The target is mannose-6-phosphate isomerase, of the cupin superfamily.

Target sequence: MNSKINIPIALNDIQNHFYPRIIGEVNDVYVKIVKILGEKVPWHHHENEDELFYVVEGALLFEIQGKDSFTMEAGDIFIVKKGINHRVSSIEECKILLIENKTTAHTGDVKSKITKSINDQLQS

Starting binder: NEAAEFEAYVSFMSQQEYRAIAEEHVDLFEERFAGVSDDDLRAEVERFLHDALEELFREYGASPQALERFVRNLAEELVELLLERRAARRAAAQ

Predicted complex (target, then binder):
């Protein structure tokens, strides 16, 4: 399906924070939206994917390992290169668009372990 | 390392990824929770998922918040599917 999407409206339809939603795909790149509130994401990196952050509304504290933190505001973009350890947080609700490639084969291993654990519990 | 990759994967799973896992399991969940009322369904599914995943998340050193968020998000997709199926079955029975 290919129809226009109003990003603020789509973001307002999201009920949960830290629950990214794919709203589109351009070649092998996903366009995602997410709402952030507080500091609930640990330090992490993406081994094989660059990640573009675009702040739609609010303010986002961005921390890069080994560098001074900075705040992104509405209209700002920042691209985290693969392998770079980072985390984000916000004092008030922050609405974000993310652009990133689909994760690789290692993602499948984690999904398989989750699936196995659920199946094991179903048999108990 | 595996611990960092596990934390990143579970922390940034999209709704569509949670939905895919939910769809993969919904038949078995429908059978497993058939005796649970609509009002109790979310709490019971969340308890089940927490019990199912606690050890795995602990083994990878994932934060309690990562487990809580994962369970909440997956349960939301599962419960939505289960309630849709229940509503469809009630309509067909009328």
């Amino acid at each position: 399906m290919n129809s226009k999407i109003n990003i603020p409206i789509a973001l307002n339809d999201i009920q949960n924070h830290f629950y990214p939603r794919i709203i589109g795909e351009v070649n092998d790149v996903y366009v995602k939206i997410v709402k952030i509130l507080g500091e609930k994401v640990p330090w992490h990196h993406h081994e094989n994917e660059d990640e573009l952050f675009y702040v739609v509304e609010g303010a986002l504290l961005f921390e890069i390992q080994g560098k001074d933190s900075f705040t992104m505001e509405a209209g700002d973009i920042f691209i985290v290169k693969k392998g770079i350890n980072h985390r984000v947080s916000s004092i008030e609700e922050c609405k974000i668009l993310l652009i990133e490639n689909k994760t690789t084969a290692h993602t499948g291993d984690v999904k398989s372990k989750i699936t196995k654990s659920i199946n094991d519990q179903l048999q108990s | 390392n595996e611990a960092a990759e596990f934390e990143a994967y579970v922390s940034f799973m999209s709704q569509q990824e949670y939905r895919a896992i939910a769809e993969e399991h919904v038949d078995l969940f429908e059978e497993r929770f058939a005796g649970v009322s609509d009002d109790d369904l979310r709490a019971e599914v969340e308890r089940f998922l927490h019990d199912a995943l606690e050890e795995l998340f602990r083994e990878y050193g994932a934060s309690p918040q990562a487990l809580e968020r994962f369970v909440r998000n997956l349960a939301e997709e599962l419960v939505e599917l289960l309630l849709e199926r229940r509503a469809a079955r009630r309509a067909a029975a009328q």

Nobody has measured binding here; every structure and outcome comes from a computer model.

Are F12N and M13F likely to strengthen binding?

Prediction: No, they probably weaken it. The binder's F12 rests against target V41 and H44, while the smaller, polar N12 finds no lasting partner. Neither does F13, where methionine grazed target Y19 and P20. The binder repositions, and its Q15 loses a backbone hydrogen bond to target P20.

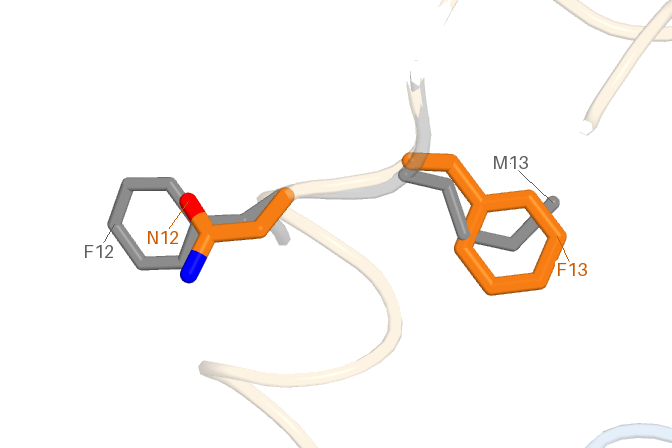
F12N and M13F with the old binder overlaid on the new pose; close-ups show old side chains gray, new ones orange and target residues blue, though none is near enough here. In every panel, a dashed line is a polar contact in that particular model; a bond that most other predictions lack is treated as absent in the text.

Would N1G, E5Q and I21E make the binder better?

Prediction: Probably not; it looks unchanged. E21 turns a packing contact with target K111 into a salt bridge and hydrogen-bonds to target T115. Q5 removes a negative charge near target E47 but gives up a hydrogen bond to target H106, so gains and losses may cancel. Position 1 stays uninvolved.

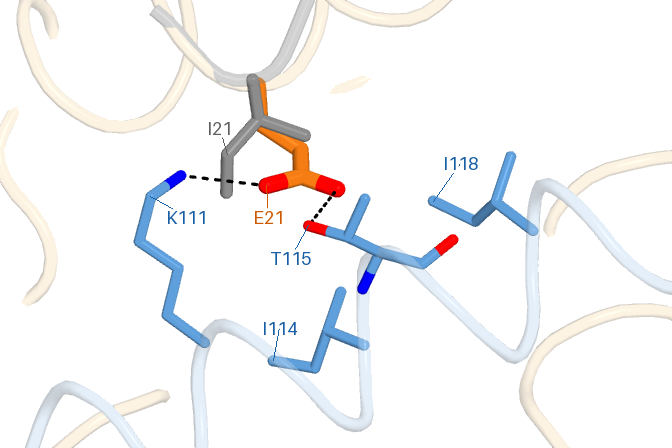
I21E beside target K111, I114, T115 and I118.

Should the E5A, I21L variant bind worse than the incumbent, the best design so far?

Prediction: No, about the same. A5 still touches target H106, shedding both the hydrogen bond and the nearby like charge. L21 leaves target K111 and only brushes I114 and T115. Neither original side chain seems essential here.

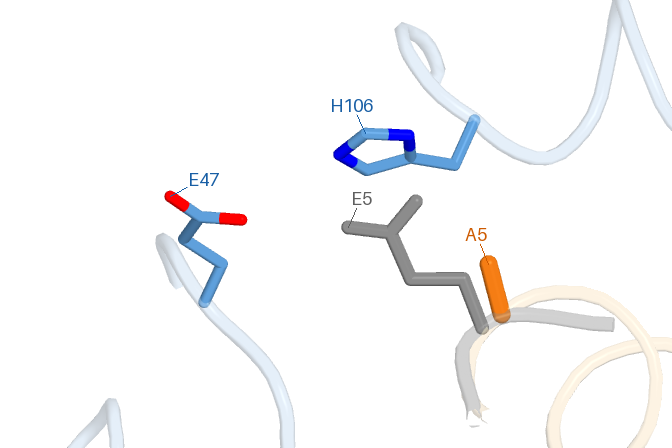
E5A near target E47 and H106.

Is the modelled effect of A3I, E5Q and Y9F on affinity positive, negative or null?

Prediction: Positive, and this variant becomes the incumbent. Neutral Q5 now nestles against target H44, H45 and H106, hydrogen-bonding to the H45 backbone. F9, lacking tyrosine's hydroxyl, moves from target T107 and V110 to H106, and the binder's F12 gains target P20 and I36. I3 makes no lasting contact. Since E5Q also appeared in a neutral variant, the combination may be what seats the first helix better.

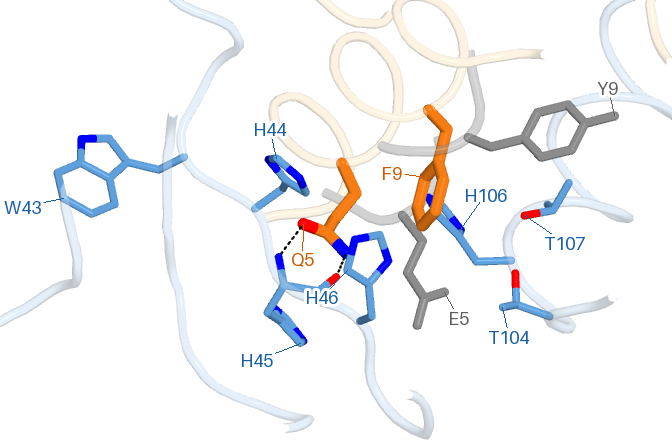
Y9F and E5Q around target H44, H45, H106 and T107.

In which direction do E17D, I21Y and N73H shift predicted affinity?

Prediction: Sharply downward. The shorter D17 loses the salt bridge that E17 made with target K111. H73 touches target N16 and Y19 but lacks the hydrogen bonds N73 made to F18 and Y19. Bulky Y21 adds contacts with target K111, T115 and I118, yet the binder's Q5 and F12 lose some, suggesting a poorer overall fit.

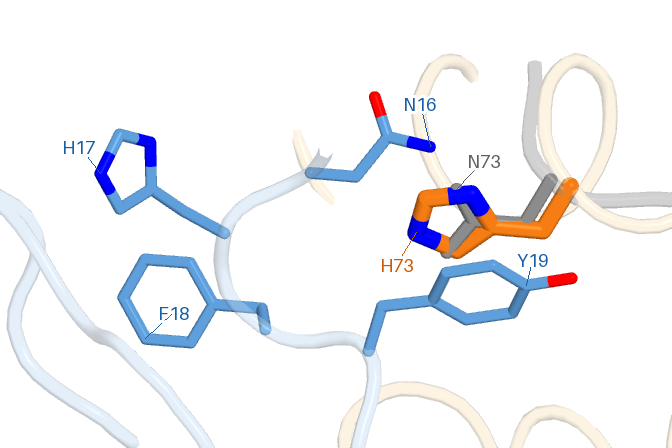
N73H beside target N16, H17, F18 and Y19.

Is the S11M, R72N variant a gain or a loss for predicted binding?

Prediction: Seemingly neither; a wash. Where serine only skimmed target F18, the longer M11 reaches F18, E39 and V41. N72, however, gives up arginine's contact with target N16 and its hydrogen bond to the H17 backbone. One change may pay for the other.

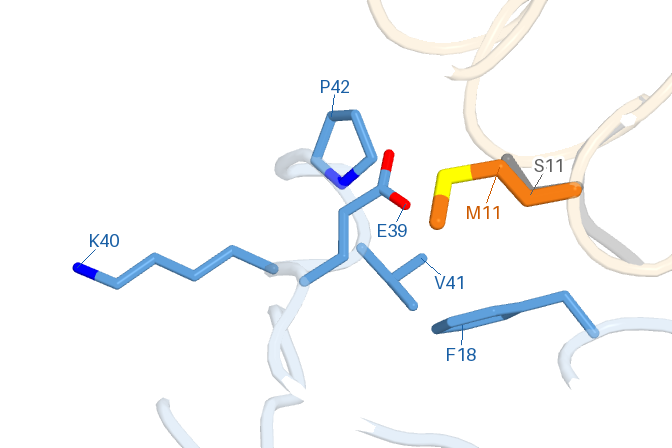
S11M among target F18, E39 and V41.

Are S11G and F12A likely to strengthen binding?

Prediction: No, they probably weaken it greatly. The incumbent's F12 sits among target F18, P20, I36 and V41, a hydrophobic patch that alanine is too small to fill. G11 makes no contact and may loosen the helix. The binder shifts, pulling Q5 off target H44 and H45. Both replacements of F12 accompany a loss, which points to that ring as an anchor.

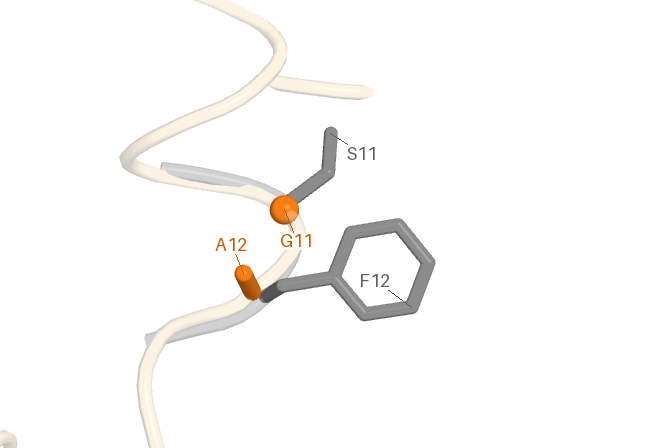
F12A and S11G, with the old binder overlaid on the new pose and no target residue near enough to draw.

Would E7Q and F29L make the binder better?

Prediction: Probably not; it looks much worse. Q7 leaves target P42 and hydrogen-bonds to the H45 backbone, while the binder moves and its Q5 loses that same bond. The smaller L29 keeps target L122 but loses I118. Either edit could be unsettling the fit.

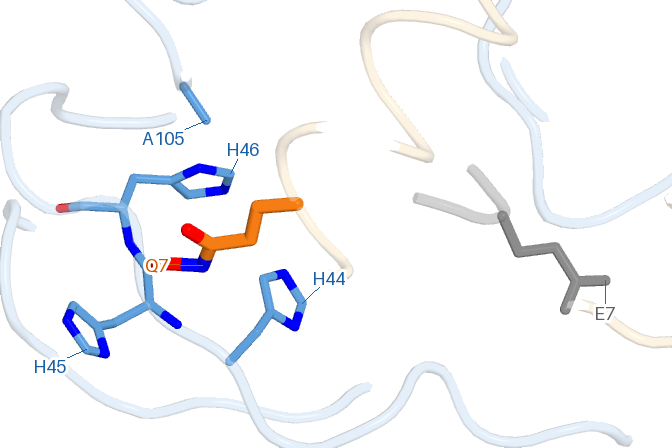
E7Q near target H44, H45 and H46, with the old binder overlaid on the new pose.

Should the E24Q, L49V, D51N variant bind worse than the incumbent?

Prediction: No, about the same. Binder positions 24 and 51 only graze target T115 and Q121, respectively, with or without their charges. The shorter V49 no longer reaches target I118, a contact that appears dispensable here.

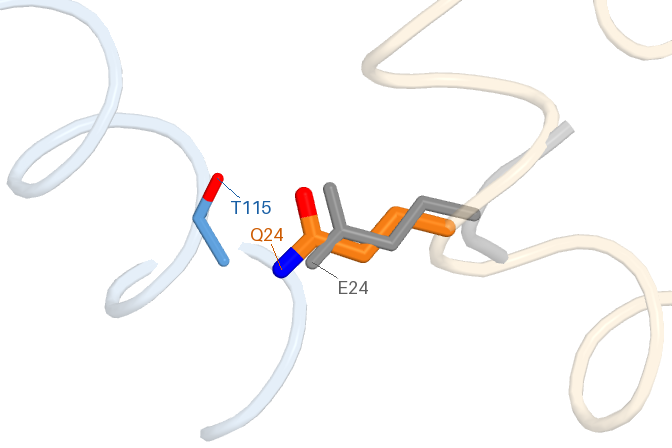
E24Q next to target T115.

Is the modelled effect of H25A and D51L on affinity positive, negative or null?

Prediction: Negative. The binder's H25 lies against target T115 and I118 and hydrogen-bonds to N119, and alanine does none of this. L51 remains at the fringe near target Q121, so the missing histidine is the likelier cause.

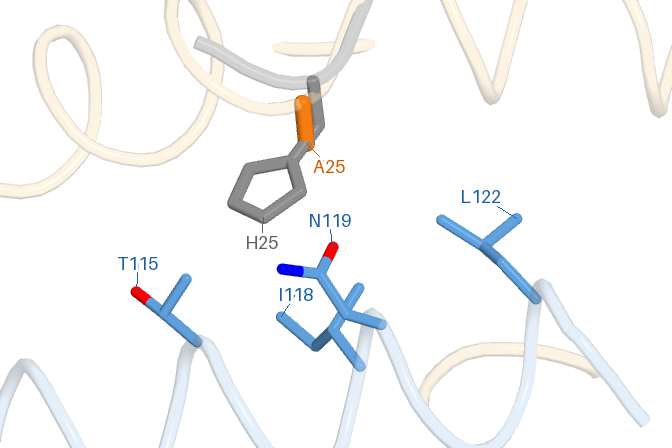
H25A facing target T115, I118 and N119.

In which direction do F70Y, E76D and E77P shift predicted affinity?

Prediction: Neither direction; it likely stays put. Y70 touches target I114 just as phenylalanine did. D76 and P77 drop the glutamates' hydrogen bonds to target N16 and Y19, while the binder's Q15 gains contacts along target Y19 to R21. The lost bonds may be worth little, or may be compensated.

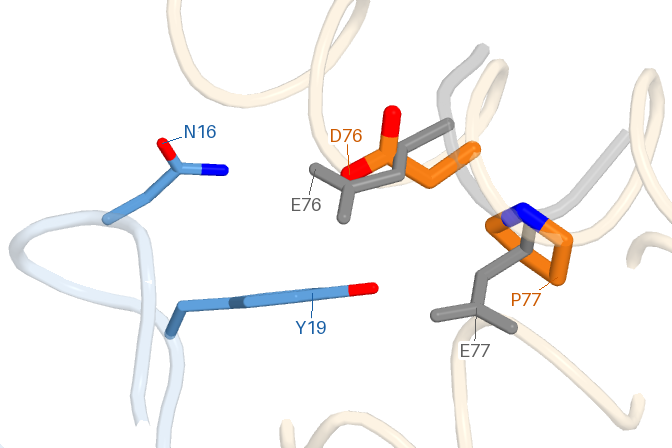
E76D and E77P near target N16 and Y19.

Is the S11T, N73V variant a gain or a loss for predicted binding?

Prediction: Seemingly a gain, making it the new incumbent. With its extra methyl, T11 settles against target F18 and K40. V73 forfeits asparagine's hydrogen bonds but stays against target Y19, and the binder's F12 now reaches target L98. Compact, branched side chains plausibly suit this aromatic loop, though the two edits cannot be separated.

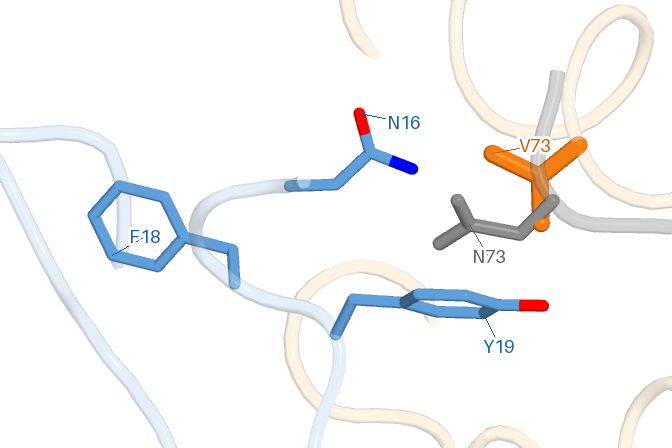
N73V beside target N16, F18 and Y19.

Are L56A and R69N likely to strengthen binding?

Prediction: No, they probably weaken it substantially. A56 keeps target K113 but loses leucine's hydrophobic contact with I114. N69 is too short to replace an arginine that leaned on target F18 and hydrogen-bonded to the H17 and F18 backbone. Two separate parts of the interface are thinned at once.

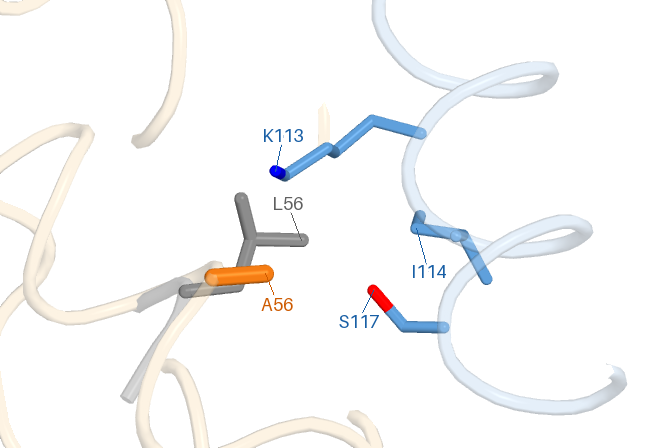
L56A facing target K113, I114 and S117.

Would N1G, V10A and I21E make the binder better?

Prediction: Probably not; it looks far worse. E21 hydrogen-bonds to target T115, this time without a salt bridge to K111. G1 just brushes target H45, and A10 loses valine's light touch on target V110 and I114. N1G and I21E were tolerated earlier, so suspicion falls on V10A, although the incumbent has changed since then.

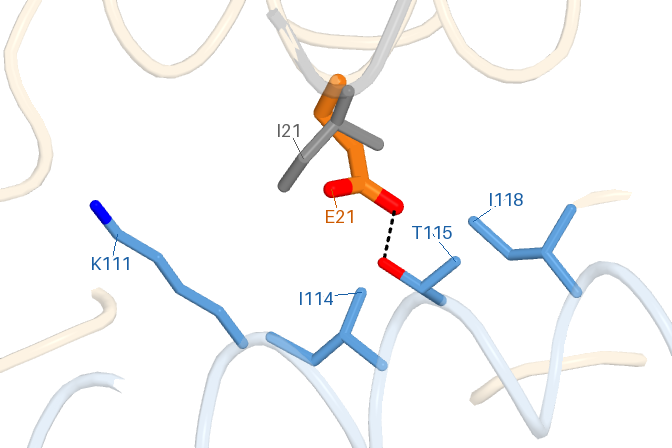
I21E among target K111, I114, T115 and I118.

Should the N1G, A20E variant bind worse than the incumbent?

Prediction: Yes, much worse. E20 forms a salt bridge with target K111 where alanine had no partner, and position 1 has no steady contact before or after. The contacts do not explain the drop.

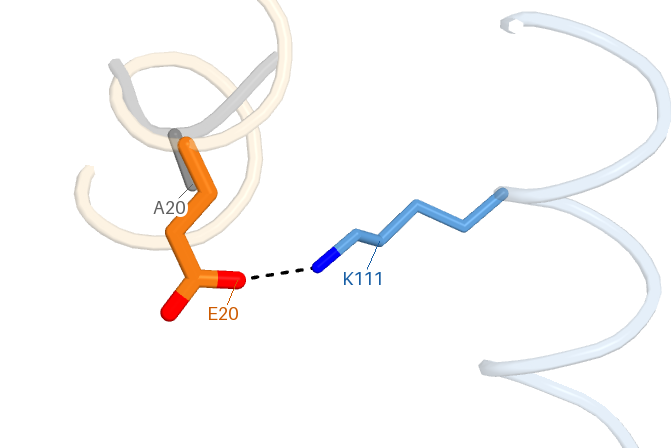
A20E next to target K111.

Is the modelled effect of V10A, A20E and I21E on affinity positive, negative or null?

Prediction: Strongly negative. The model cannot place this binder reliably, so its contacts are unknown. The edits shrink or charge two hydrophobic side chains that sat near target I114 and put two glutamates side by side, either of which might hurt.

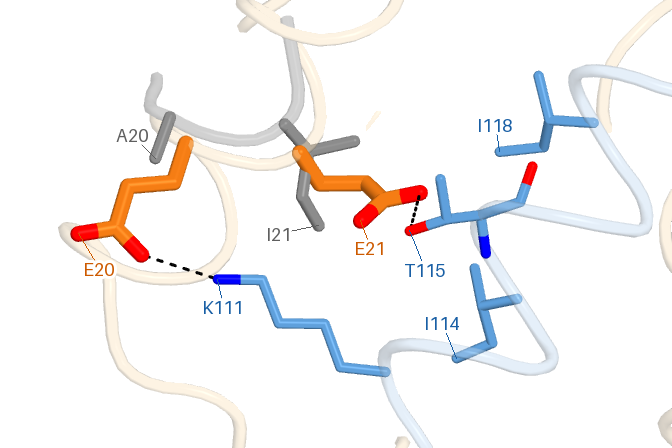
I21E and A20E with target K111, I114, T115 and I118.

In which direction do E7S and R32Q shift predicted affinity?

Prediction: Downward. S7 still touches target P42, and Q32 still touches target L122. Elsewhere, the binder's Q15 loses its hydrogen bond to target R21, but the local contacts offer no clear reason for the decline.

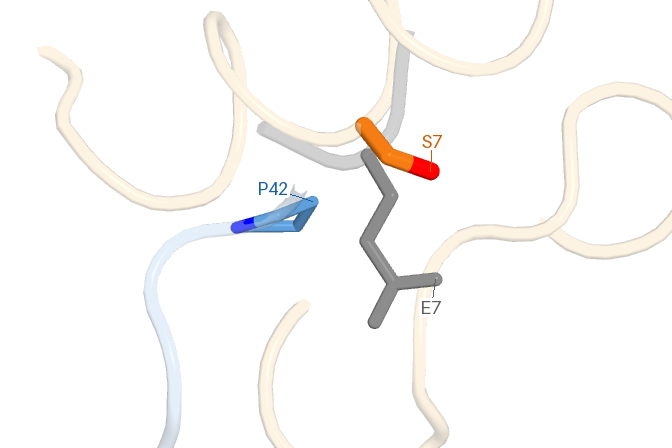
E7S against target P42.

Is the Y18L, A20E variant a gain or a loss for predicted binding?

Prediction: Seemingly a gain, and it takes over as incumbent. The smaller L18 keeps contact with target Y19, and E20 again pairs with target K111. The binder's T11 gains a backbone hydrogen bond to target Y19, and its M13 reaches K111. That salt bridge also appeared in a much worse variant, so it cannot be the whole explanation; leucine may let the binder settle closer around Y19.

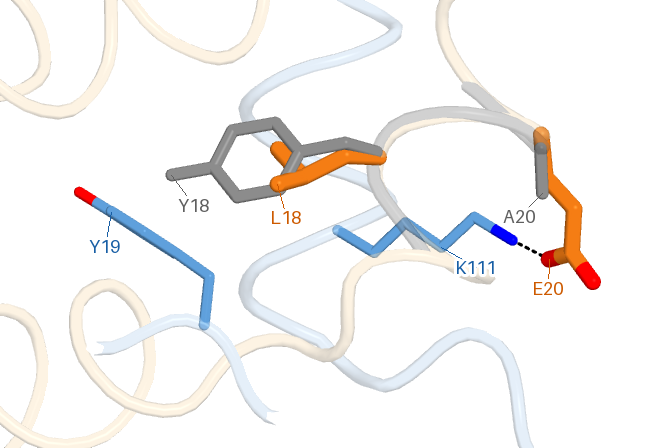
Y18L and A20E with target Y19 and K111.

Are L28V, L49R and L53F likely to strengthen binding?

Prediction: No, they probably weaken it considerably. V28 retains target L122, and F53 spreads from target I114 onto S117 and I118. R49 puts a charge beside the hydrophobic I118 and hardly contacts it. Valine was tolerated at position 49, so the added charge or crowding by the new ring seems likelier to matter than the lost contact.

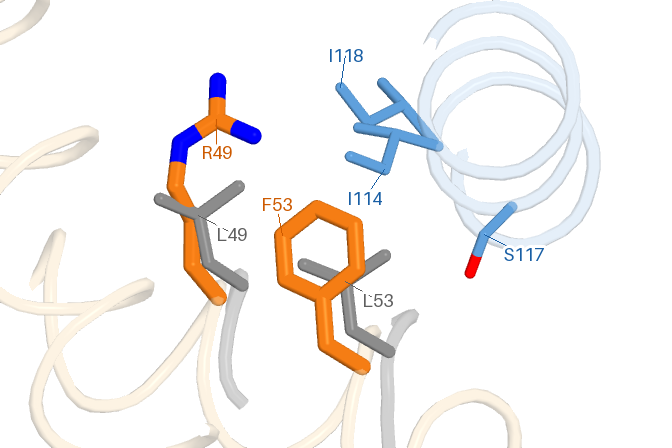
L53F and L49R facing target I114, S117 and I118.

The best design overall is the Y18L, A20E variant, which also carries A3I, E5Q, Y9F, S11T and N73V. It is predicted to bind far better than the start, with a confidently modelled interface.

Final binder: NEIAQFEAFVTFMSQQELREIAEEHVDLFEERFAGVSDDDLRAEVERFLHDALEELFREYGASPQALERFVRVLAEELVELLLERRAARRAAAQ

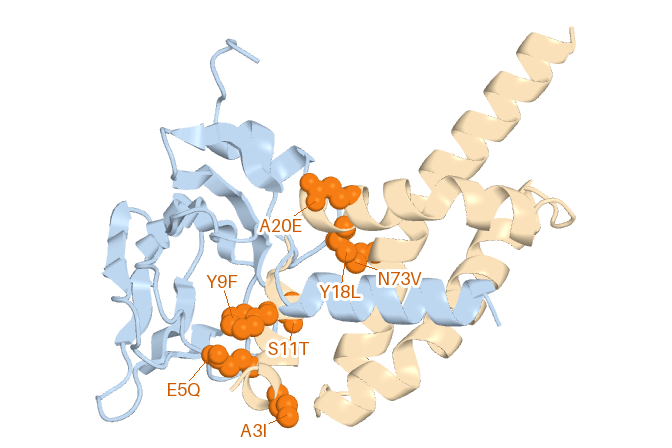
The final complex, with the target pale blue, the binder pale orange and side chains changed from the start as orange spheres.

Every variant combined edits, so preferences at single positions are inferences. The predictions favor an aromatic F12 on the binder against target P20, I36, V41 and L98, with neutral Q5 hydrogen-bonding to target H45 and F9 beside target V110. Around target F18 and Y19, they favor compact T11, L18 and V73, together with the long reach of R69.

Along the target's I114 to L122 stretch, they favor hydrophobic binder residues at 29, 49, 53 and 56, plus H25 for its bond to target N119. Binder positions 24, 51, 76 and 77 look more forgiving.

The predictions argue against shrinking the binder's V10, F12, H25 or L56, replacing E7, or putting a charge at 49. A salt bridge to target K111 belongs in the best design, but is no guarantee of improvement by itself.